Student: This site on the target puzzles me. Greasy residues such as Ile90, Ile91 and Phe120 lie beside charged ones, with Lys61 positive and Glu87 and Glu112 negative. A binder has to cover the grease and also answer charges of both signs. The target is an AB hydrolase-1 domain-containing protein from Bacteroidota, perhaps just one domain of it: MVIKEIKEKNSELDFKHLILIGHSNGGDMTVLFAQKYPDLVDKIISLDNRRMKIPRTIHPKIYSLRSMDQPADEGVLPTIEEQQKFEMTIIKLNNTIHNDMNDNGSRKQKREINNYILSFLNN
The binder is a nanobody, which grips mainly through three loops, CDR1, CDR2 and CDR3. The starting design is: QVQLVESGGGLVQAGGSLRLSCAASGNLSSLIYIGWYRQTPGSQRELVATILIIAGDPAGNTNYVDSVKGRFTISGDNAKNTVYLQMSSLKPEDTAVYYCNLQQDPPGQPGRVSYWGQGTQVTVSS

Backbone model:
């Protein structure tokens, strides 16, 4: 974790309000980090994590983009009721496969994903 | 300061159709969650369908409860800031007051704010 090095270089930064973004296994890592250190994290933006149960929490704020082709393991994604109760945002991308949710995606796919991420960040 | 105005309710025979409208106005965020709920006397409001709106565009992310899947369709019209619930193959058990709900996260603030319309009655006769 590079948080210690960032703190040493940027003493004015507020490390109690982290926003974590990760794709696939990186998304699972954001979930695990927030489970261990919930008071440090304001938002999680998970791009198609499949293994770790997405936190059912109002804080940190939970956003996830899902591919069309790779389902998450049982229990990872919240039900509609859980999404309502915990104010979670789960968005399925109808034309994007798991392996396109990175720098290798088309220009249009990258624009769509970036627009969602910007909206989540600005909330 | 968000206002919601529902319309389109009424009396309809079983098997018929109605289209509910929810017009939103006021200070709308770039990311808003619009849903239809319904309520019968003596019961809590229950979710029917939701749609996500991003920067005025319907994201195509709609969700339905099982009891209305295949019969109800939620959609949006960005030009009119309006969300619709198209109800088809209506059943007497769909009789309820239908409420539009809008939720959004105010910029730069934690939490989610929820706004409700006044409701519109749907009555399905057998």
């Amino acid at each position: 974790m590079v948080i210690k090095e960032i703190k040493e270089k940027n003493s004015e930064l507020d490390f109690k309000h982290l926003i974590l973004i990760g794709h696939s296994n990186g998304g699972d890592m954001t979930v695990l980090f927030a489970q261990k250190y919930p008071d440090l994290v304001d938002k999680i933006i998970s791009l198609d994590n499949r293994r770790m149960k997405i936190p059912r929490t109002i804080h940190p704020k939970i956003y996830s983009l899902r591919s069309m082709d790779q389902p998450a393991d049982e229990g990872v994604l919240p039900t509609i009721e859980e999404q309502q109760k915990f104010e979670m945002t789960i968005i399925k991308l109808n034309n994007t496969i798991h392996n396109d949710m990175n720098d290798n995606g088309s220009r249009k796919q990258k624009r769509e994903i970036n627009n969602y991420i910007l909206s989540f960040l600005n909330n | 300061q968000v206002q919601l105005v529902e319309s389109g309710g009424g009396l309809v025979q079983a098997g018929g159709s109605l289209r509910l409208s929810c017009a939103a106005s006021g200070n709308l965020s770039s990311l808003i969650y619009i849903g239809w709920y319904r309520q019968t006397p003596g019961s809590q409001r229950e979710l029917v369908a939701t749609i996500l709106i991003i920067a005025g565009d319907p994201a195509g992310n709609t969700n339905y409860v099982d009891s209305v899947k295949g019969r109800f369709t939620i959609s949006g019209d960005n030009a009119k800031n309006t969300v619709y619930l198209q109800m088809s193959s209506l059943k007497p058990e769909d009789t309820a007051v239908y409420y539009c709900n809008l939720q959004q996260d105010p910029p730069g603030q934690p939490g989610r704010v929820s706004y409700w319309g006044q409701g519109t009655q749907v009555t399905v006769s057998s």

Tutor: Number each chain straight along the sequence as shown, without an antibody scheme. And keep in mind that nothing here is measured in a lab: a structure prediction model supplies the structures, and its confidence in the interface decides every outcome. The starting design is our first reference.

Student: Let me begin in CDR3, with aspartate 105 to asparagine plus proline 106 to valine. Asp105 forms a salt bridge with the target's Lys61, hydrogen-bonds to Tyr63 and packs against Asn123, while Pro106 has no steady contact. Does this pair of mutations strengthen the binding of the binder to the target?

Tutor: Yes, the prediction is much stronger binding, so this candidate becomes the reference. Asn105 now hydrogen-bonds to Lys61 and Asn123, and Val106 still touches nothing steadily. Nearby, binder Arg112 gains hydrogen bonds to Glu87 and Thr89 and no longer sits close to the like-charged Lys61. That relief may help, but the contacts don't show which mutation matters.

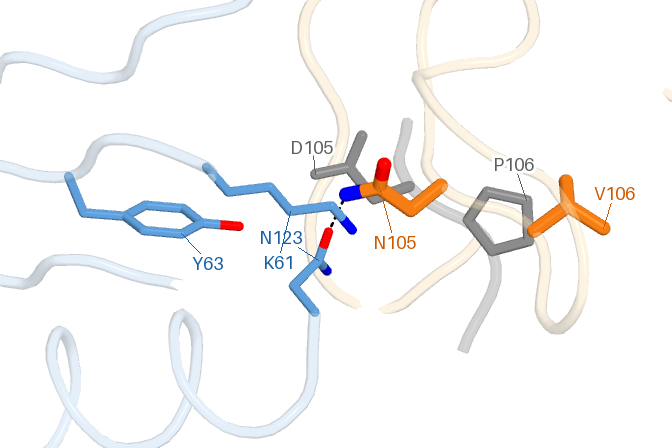
Aspartate 105 to asparagine and proline 106 to valine, with the old side chains in gray, the new ones in orange and target residues Lys61, Tyr63 and Asn123 in blue. Dashes in these pictures mark polar contacts in a single prediction; the description keeps to bonds found in a majority of the models.

Student: Next, arginine 112 to tyrosine, also in CDR3. The arginine side chain hydrogen-bonds to Thr89 and to the backbone of Glu87, and packs against Glu87. Its own backbone bonds to Glu87 too. Can the tyrosine variant out-bind the reference?

Tutor: No, it is predicted to fall far short, and the reference stays. The model finds no pose it trusts for Tyr112, so there are no new contacts to read. The likely reason is charge: tyrosine has no positive charge to offer Glu87.

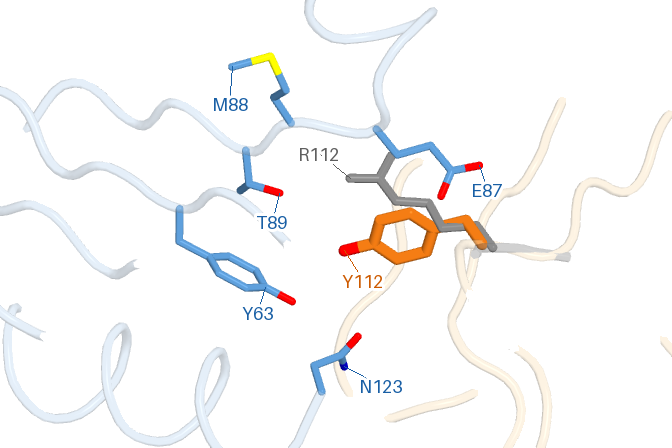
Arginine 112 to tyrosine, laid onto the earlier design's pose, with target residues Tyr63, Glu87, Met88, Thr89 and Asn123.

Student: Now two loops at once: leucine 52 to serine in CDR2 and asparagine 105 to tyrosine in CDR3. Leu52 packs on Ile91, and Asn105 has its hydrogen bonds to Lys61 and Asn123. How do these mutations change binding to the target?

Tutor: They erode it badly, by prediction, and the reference is unchanged. Neither new residue settles into a reliable position. Tyrosine is much bulkier than asparagine and may not fit beside Lys61, but the serine could be equally to blame.

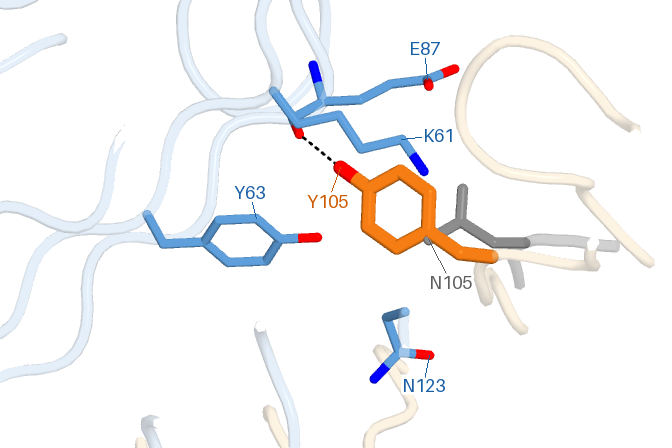
Asparagine 105 to tyrosine, with target residues Lys61, Tyr63, Glu87 and Asn123.

Student: Try the same two positions with leucine 52 to phenylalanine and asparagine 105 to glutamine. The old contacts are the ones I just gave. Statement: this pair would impair recognition of the target. True?

Tutor: Not true; predicted recognition holds steady, though with no gain the reference stays. Phe52 packs on Thr89, Ile90 and Ile91. Gln105 keeps its packing on Asn123 but loses both hydrogen bonds, while binder Asp57 picks up one to Tyr116. The added nonpolar contact possibly offsets the lost polar ones.

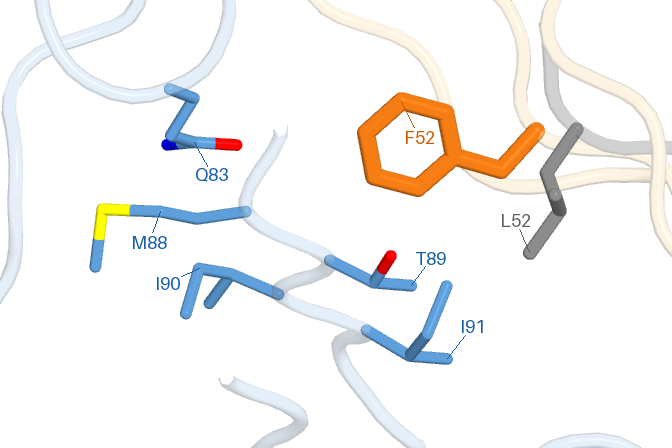
Leucine 52 to phenylalanine, with target residues Gln83, Met88, Thr89, Ile90 and Ile91.

Student: What about tyrosine 33 to threonine in CDR1 with leucine 52 to glycine in CDR2? Tyr33 hydrogen-bonds to Thr89 and packs on it, and Leu52 rests on Ile91. Is this variant a stronger binder?

Tutor: No, it's predicted to be a much weaker one, so we keep the reference. Neither Thr33 nor Gly52 gets a trustworthy pose. Glycine has no side chain to cover Ile91, which probably hurts, but the pair cannot tell us how much each mutation costs.

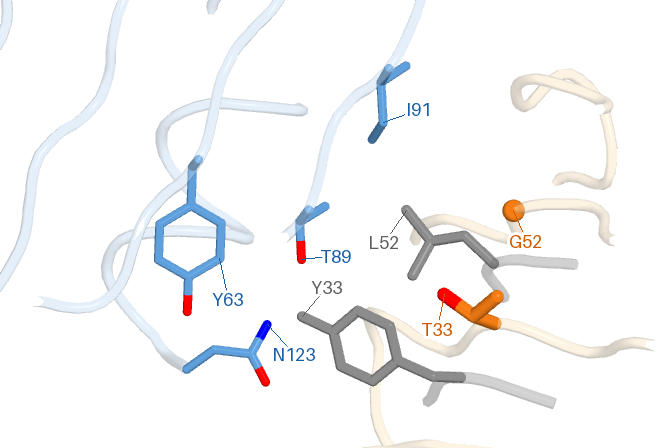
Tyrosine 33 to threonine and leucine 52 to glycine, with target residues Tyr63, Thr89, Ile91 and Asn123.

Student: Staying with Tyr33 and its Thr89 contacts, consider tyrosine 33 to leucine together with aspartate 57 to tyrosine in CDR2. Asp57 only grazes Asn115. Does that strengthen the binding of the binder to the target?

Tutor: No, binding is predicted to get weaker, and the reference remains. Tyr57 does hydrogen-bond to Asn115 and pack on it, and binder Leu31 now reaches Phe120. But Leu33 merely brushes Gln84. Leucine's side chain cannot hydrogen-bond, so losing the Thr89 bond is a plausible cause, though Tyr57 isn't cleared.

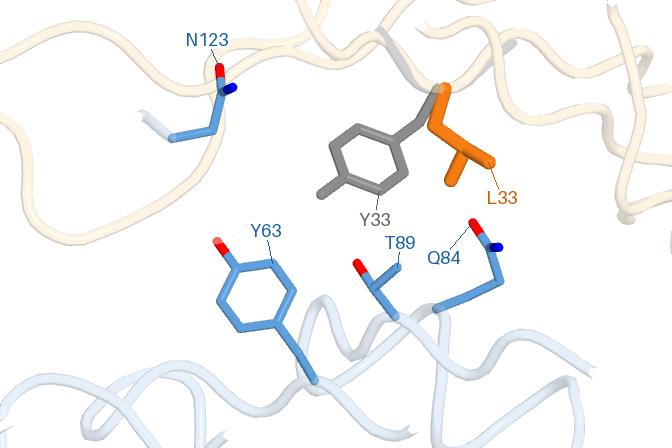
Tyrosine 33 to leucine, with target residues Tyr63, Gln84, Thr89 and Asn123.

Student: Here is another pair: isoleucine 54 to threonine in CDR2 and arginine 112 to isoleucine in CDR3. Ile54 packs on Tyr116 and Ser119, and Arg112 has its hydrogen bonds to Glu87 and Thr89. Can this variant out-bind the reference?

Tutor: No, it falls far short in the prediction, and the reference holds. Again the model commits to no placement for either residue. Isoleucine, like the tyrosine tried at 112, has no charge for Glu87, which fits the result. Whether Thr54 adds to the damage stays open.

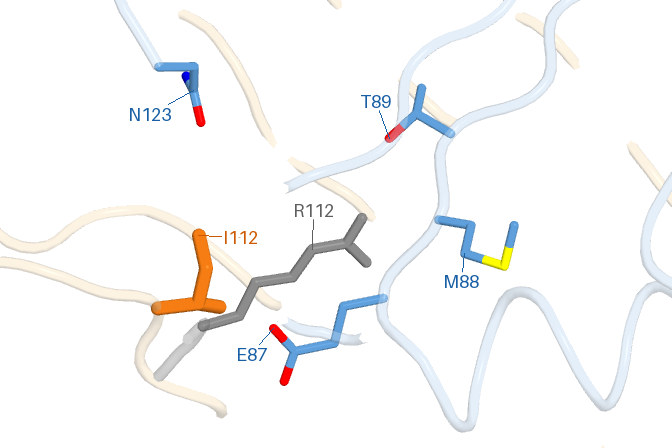
Arginine 112 to isoleucine, laid onto the earlier design's pose, with target residues Glu87, Met88, Thr89 and Asn123.

Student: Then isoleucine 54 to valine, paired with glycine 111 to arginine in CDR3. Ile54 has the same contacts as before, and Gly111 lightly touches Ile58 and Glu87. How does this change binding?

Tutor: It boosts predicted binding, and this candidate becomes the reference. Val54 still packs on Tyr116, though no longer on Ser119. Arg111 packs on Ile58 and Glu87 and forms a salt bridge with Glu87. That new charge pairing is the likeliest source of the gain, but no candidate tests it apart from Val54. Elsewhere, Leu31 packs on Phe120, Asp57 bonds to Tyr116, the backbone of Ala55 bonds to Asn115, and Leu47 loses its packing on Gln84.

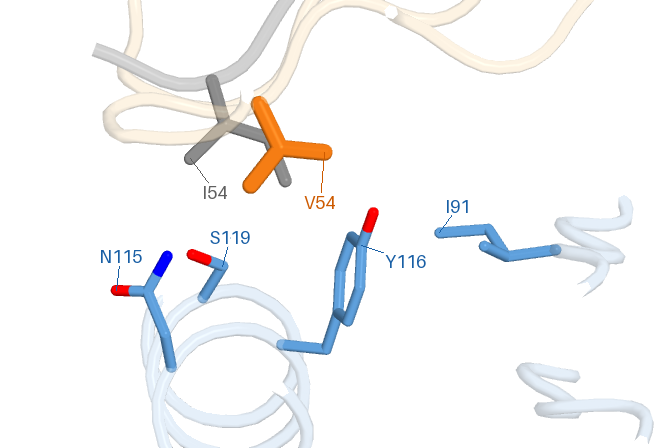
Isoleucine 54 to valine, with target residues Ile91, Asn115, Tyr116 and Ser119.

Student: With that reference, take leucine 52 to threonine alone. Leu52 still packs on Ile91. Statement: this mutation would impair recognition of the target. True?

Tutor: Not true; recognition is predicted to improve, and we have a new reference. Thr52 packs on Ile91 just as leucine did. Leu47 regains its packing on Gln84, while Asp57 now sits near the like-charged Glu112. These contacts don't really explain the gain.

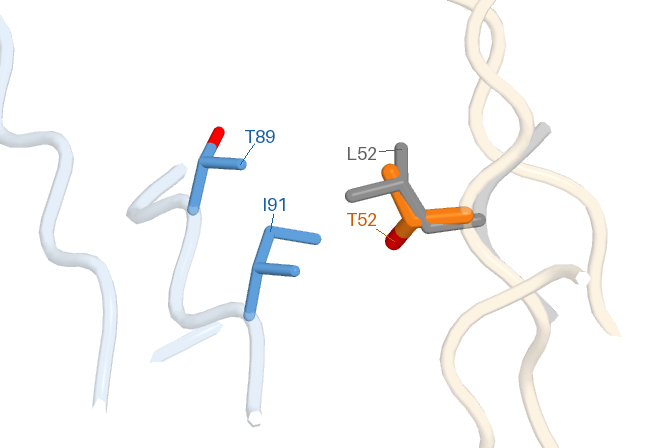
Leucine 52 to threonine, with target residues Thr89 and Ile91.

Student: That like charge makes me curious about aspartate 57 to leucine, here joined by asparagine 105 to threonine. Asp57 sits near Glu112 but also hydrogen-bonds to Tyr116, and Asn105 now just skims Lys61, Tyr63 and Asn123. Is this variant a stronger binder?

Tutor: No, it is predicted to bind about as well, so the reference stays. Leu57 packs on Glu112, Asn115 and Tyr116, Thr105 hydrogen-bonds to Asn123, and Asn61 gains a bond to the backbone of Ile90. Perhaps losing the like charge and losing the Tyr116 bond roughly cancel.

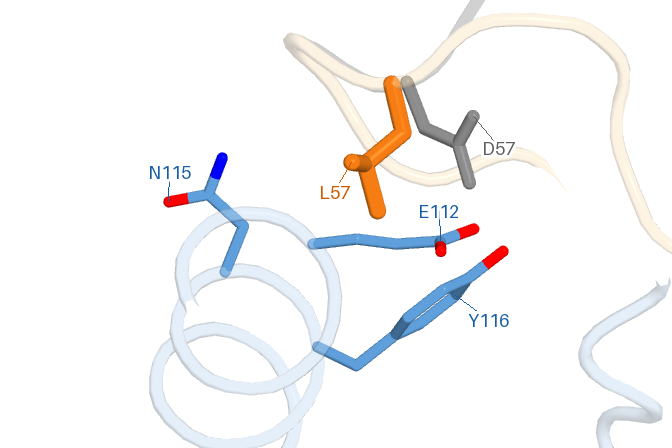
Aspartate 57 to leucine, with target residues Glu112, Asn115 and Tyr116.

Student: Moving to CDR1, does serine 30 to asparagine strengthen the binding of the binder to the target? Ser30 makes only slight contact with Ser119.

Tutor: No, predicted binding stays about the same, and so does the reference. Asn30 has no steady contact, though Tyr33 picks up a hydrogen bond to Asn123. Position 30 probably sits too far out to matter much.

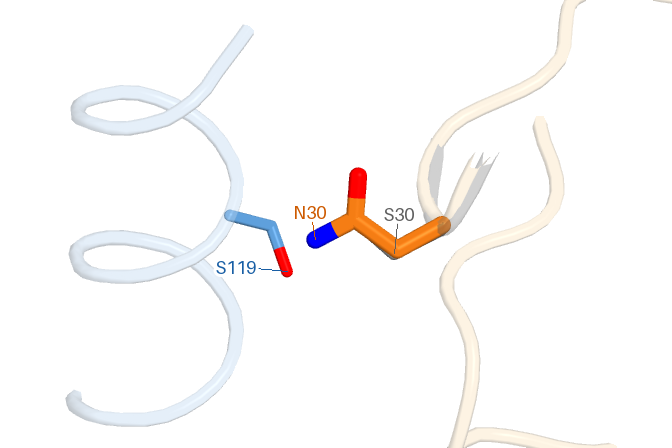
Serine 30 to asparagine, with target residue Ser119.

Student: Can serine 30 to asparagine combined with aspartate 57 to isoleucine out-bind the reference? Ser30 skims Ser119, and Asp57 has its bond to Tyr116 and its uneasy neighbor Glu112.

Tutor: No, it is predicted to tie, and the reference is kept. Asn30 still only skims Ser119. Ile57 packs on Asn115 and Tyr116, and Asn61 again bonds to the backbone of Ile90. As with leucine at 57, nonpolar contact seems to stand in for the lost hydrogen bond.

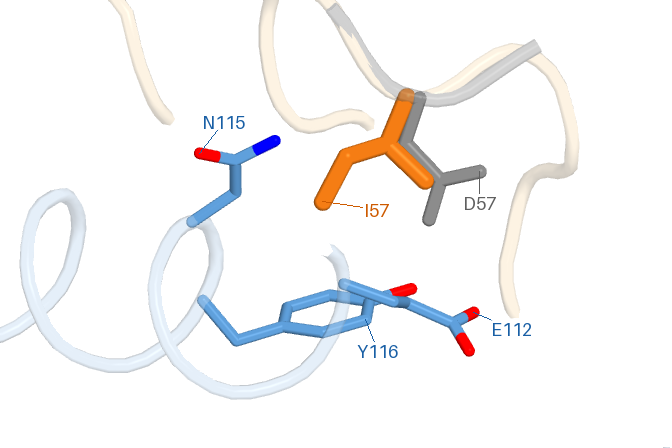
Aspartate 57 to isoleucine, with target residues Glu112, Asn115 and Tyr116.

Student: Back to Tyr33, which hydrogen-bonds to Thr89 and packs on it. How does tyrosine 33 to asparagine, on its own, change binding?

Tutor: It leaves predicted binding as is, so the reference doesn't move. Asn33 hydrogen-bonds to Gln84 instead, binder Thr50 now packs on Ile80 and Gln84, and Asp57 is no longer close to Glu112. One polar contact may simply be replacing another.

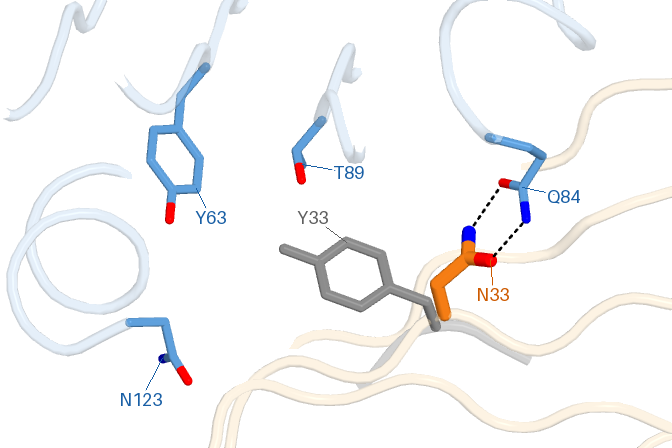
Tyrosine 33 to asparagine, with target residues Tyr63, Gln84, Thr89 and Asn123.

Student: Now glycine 56 to serine in CDR2, where Gly56 has a faint contact with Asn115. Statement: this would impair recognition of the target. True?

Tutor: Not true; recognition is predicted to stay steady, and the reference stands. Ser56 packs on Asn115, but a side chain this small probably adds too little to register.

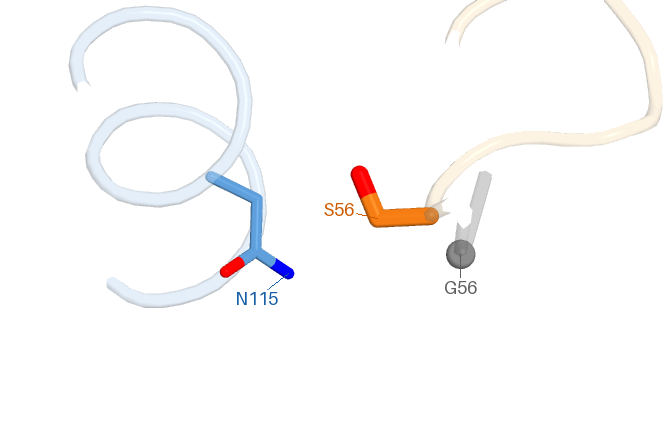
Glycine 56 to serine, with target residue Asn115.

Student: Is threonine 52 to tyrosine a stronger binder? The threonine packs on Ile91.

Tutor: No, the prediction is that it binds about as well, and the reference is retained. Tyr52 hydrogen-bonds to Gln83 and Gln84 and packs on Thr89 and Ile91. In exchange, Leu47 loses its packing on Gln84, which may offset part of the gain. More contacts at one residue need not mean a better prediction.

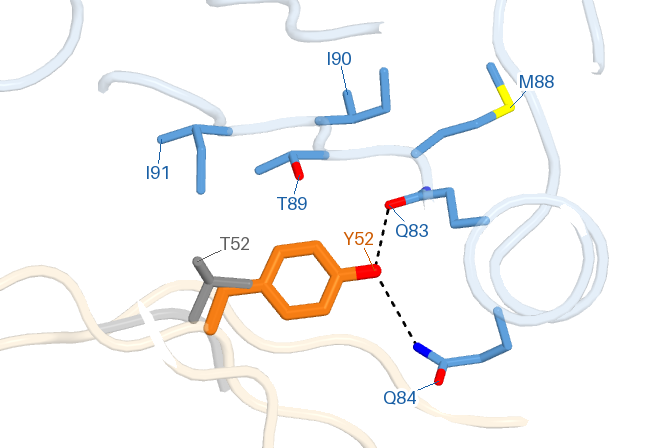
Threonine 52 to tyrosine, with target residues Gln83, Gln84, Met88, Thr89, Ile90 and Ile91.

Student: And aspartate 57 to threonine, giving up the Tyr116 hydrogen bond and the negative charge near Glu112: does it strengthen the binding of the binder to the target?

Tutor: No, binding is predicted to stay about the same, and the reference is unchanged. Thr57 packs on Tyr116, and Asn61 bonds to the backbone of Ile90. The likely reading is the same trade as with leucine and isoleucine: the clash of charges goes, and so does a hydrogen bond.

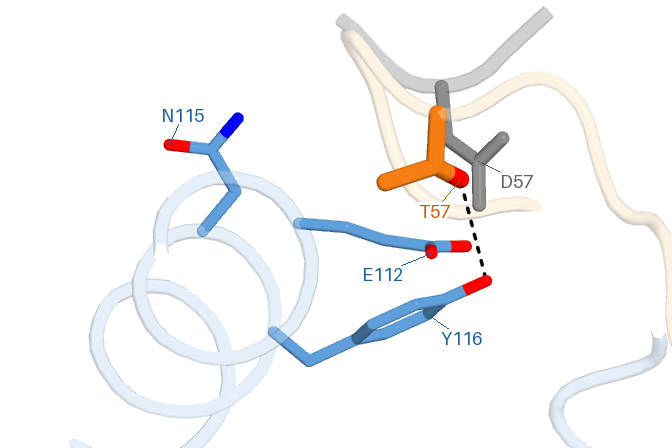
Aspartate 57 to threonine, with target residues Glu112, Asn115 and Tyr116.

Student: So which candidate is the overall best?

Tutor: The one that brought in threonine 52. Relative to the start it carries Thr52, Val54, Asn105, Val106 and Arg111, and it is predicted to bind far better. Its sequence is: QVQLVESGGGLVQAGGSLRLSCAASGNLSSLIYIGWYRQTPGSQRELVATITIVAGDPAGNTNYVDSVKGRFTISGDNAKNTVYLQMSSLKPEDTAVYYCNLQQNVPGQPRRVSYWGQGTQVTVSS

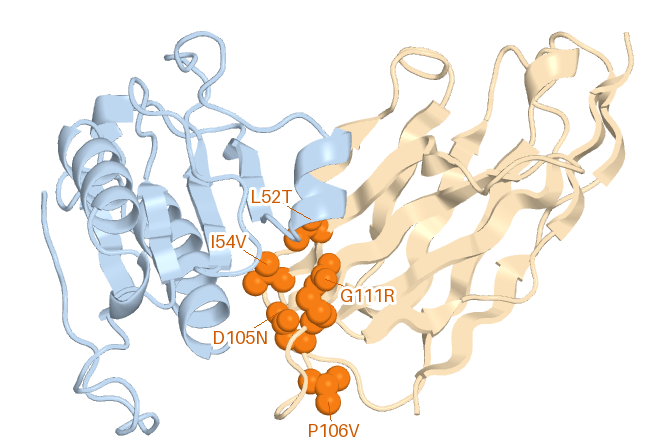
The whole final complex, with the target in pale blue, the binder in pale orange and the side chains that differ from the start as orange spheres.

Student: What, then, does this target want from a binder?

Tutor: The predictions favor positive charge facing Glu87. Arg112 is the clearest case: tyrosine alone there is very costly, and isoleucine fails too, though alongside Thr54. Arg111 adds a salt bridge to Glu87, but its benefit is not separated from that of Val54.

Student: And the greasy parts?

Tutor: Position 52 needs a side chain that covers Ile91. Threonine does best, tyrosine ties with it, and phenylalanine held level with leucine in a pair. Avoid glycine and be wary of serine, though both were tried only in losing pairs. At 54, isoleucine or valine suits Tyr116, while threonine is suspect but unproven. Leu31 against Phe120 and Asn61 near Ile91 also belong to the modelled interface, but neither was varied.

Student: Which positions are more forgiving?

Tutor: At 33, tyrosine and asparagine rank alike, each with a hydrogen bond. Leucine and threonine did poorly there, but only in pairs. Position 57 accepts aspartate, leucine, isoleucine or threonine. Tyrosine there is unresolved. At 105, near Lys61 and Asn123, asparagine works, and glutamine and threonine hold level in pairs. A bulky tyrosine is a risk, though its one trial also carried Ser52. Changes at 30 and 56 hardly register. So the predictions favor keeping the arginines by Glu87 and the cover over Ile91 first, and spending variation at the tolerant edges.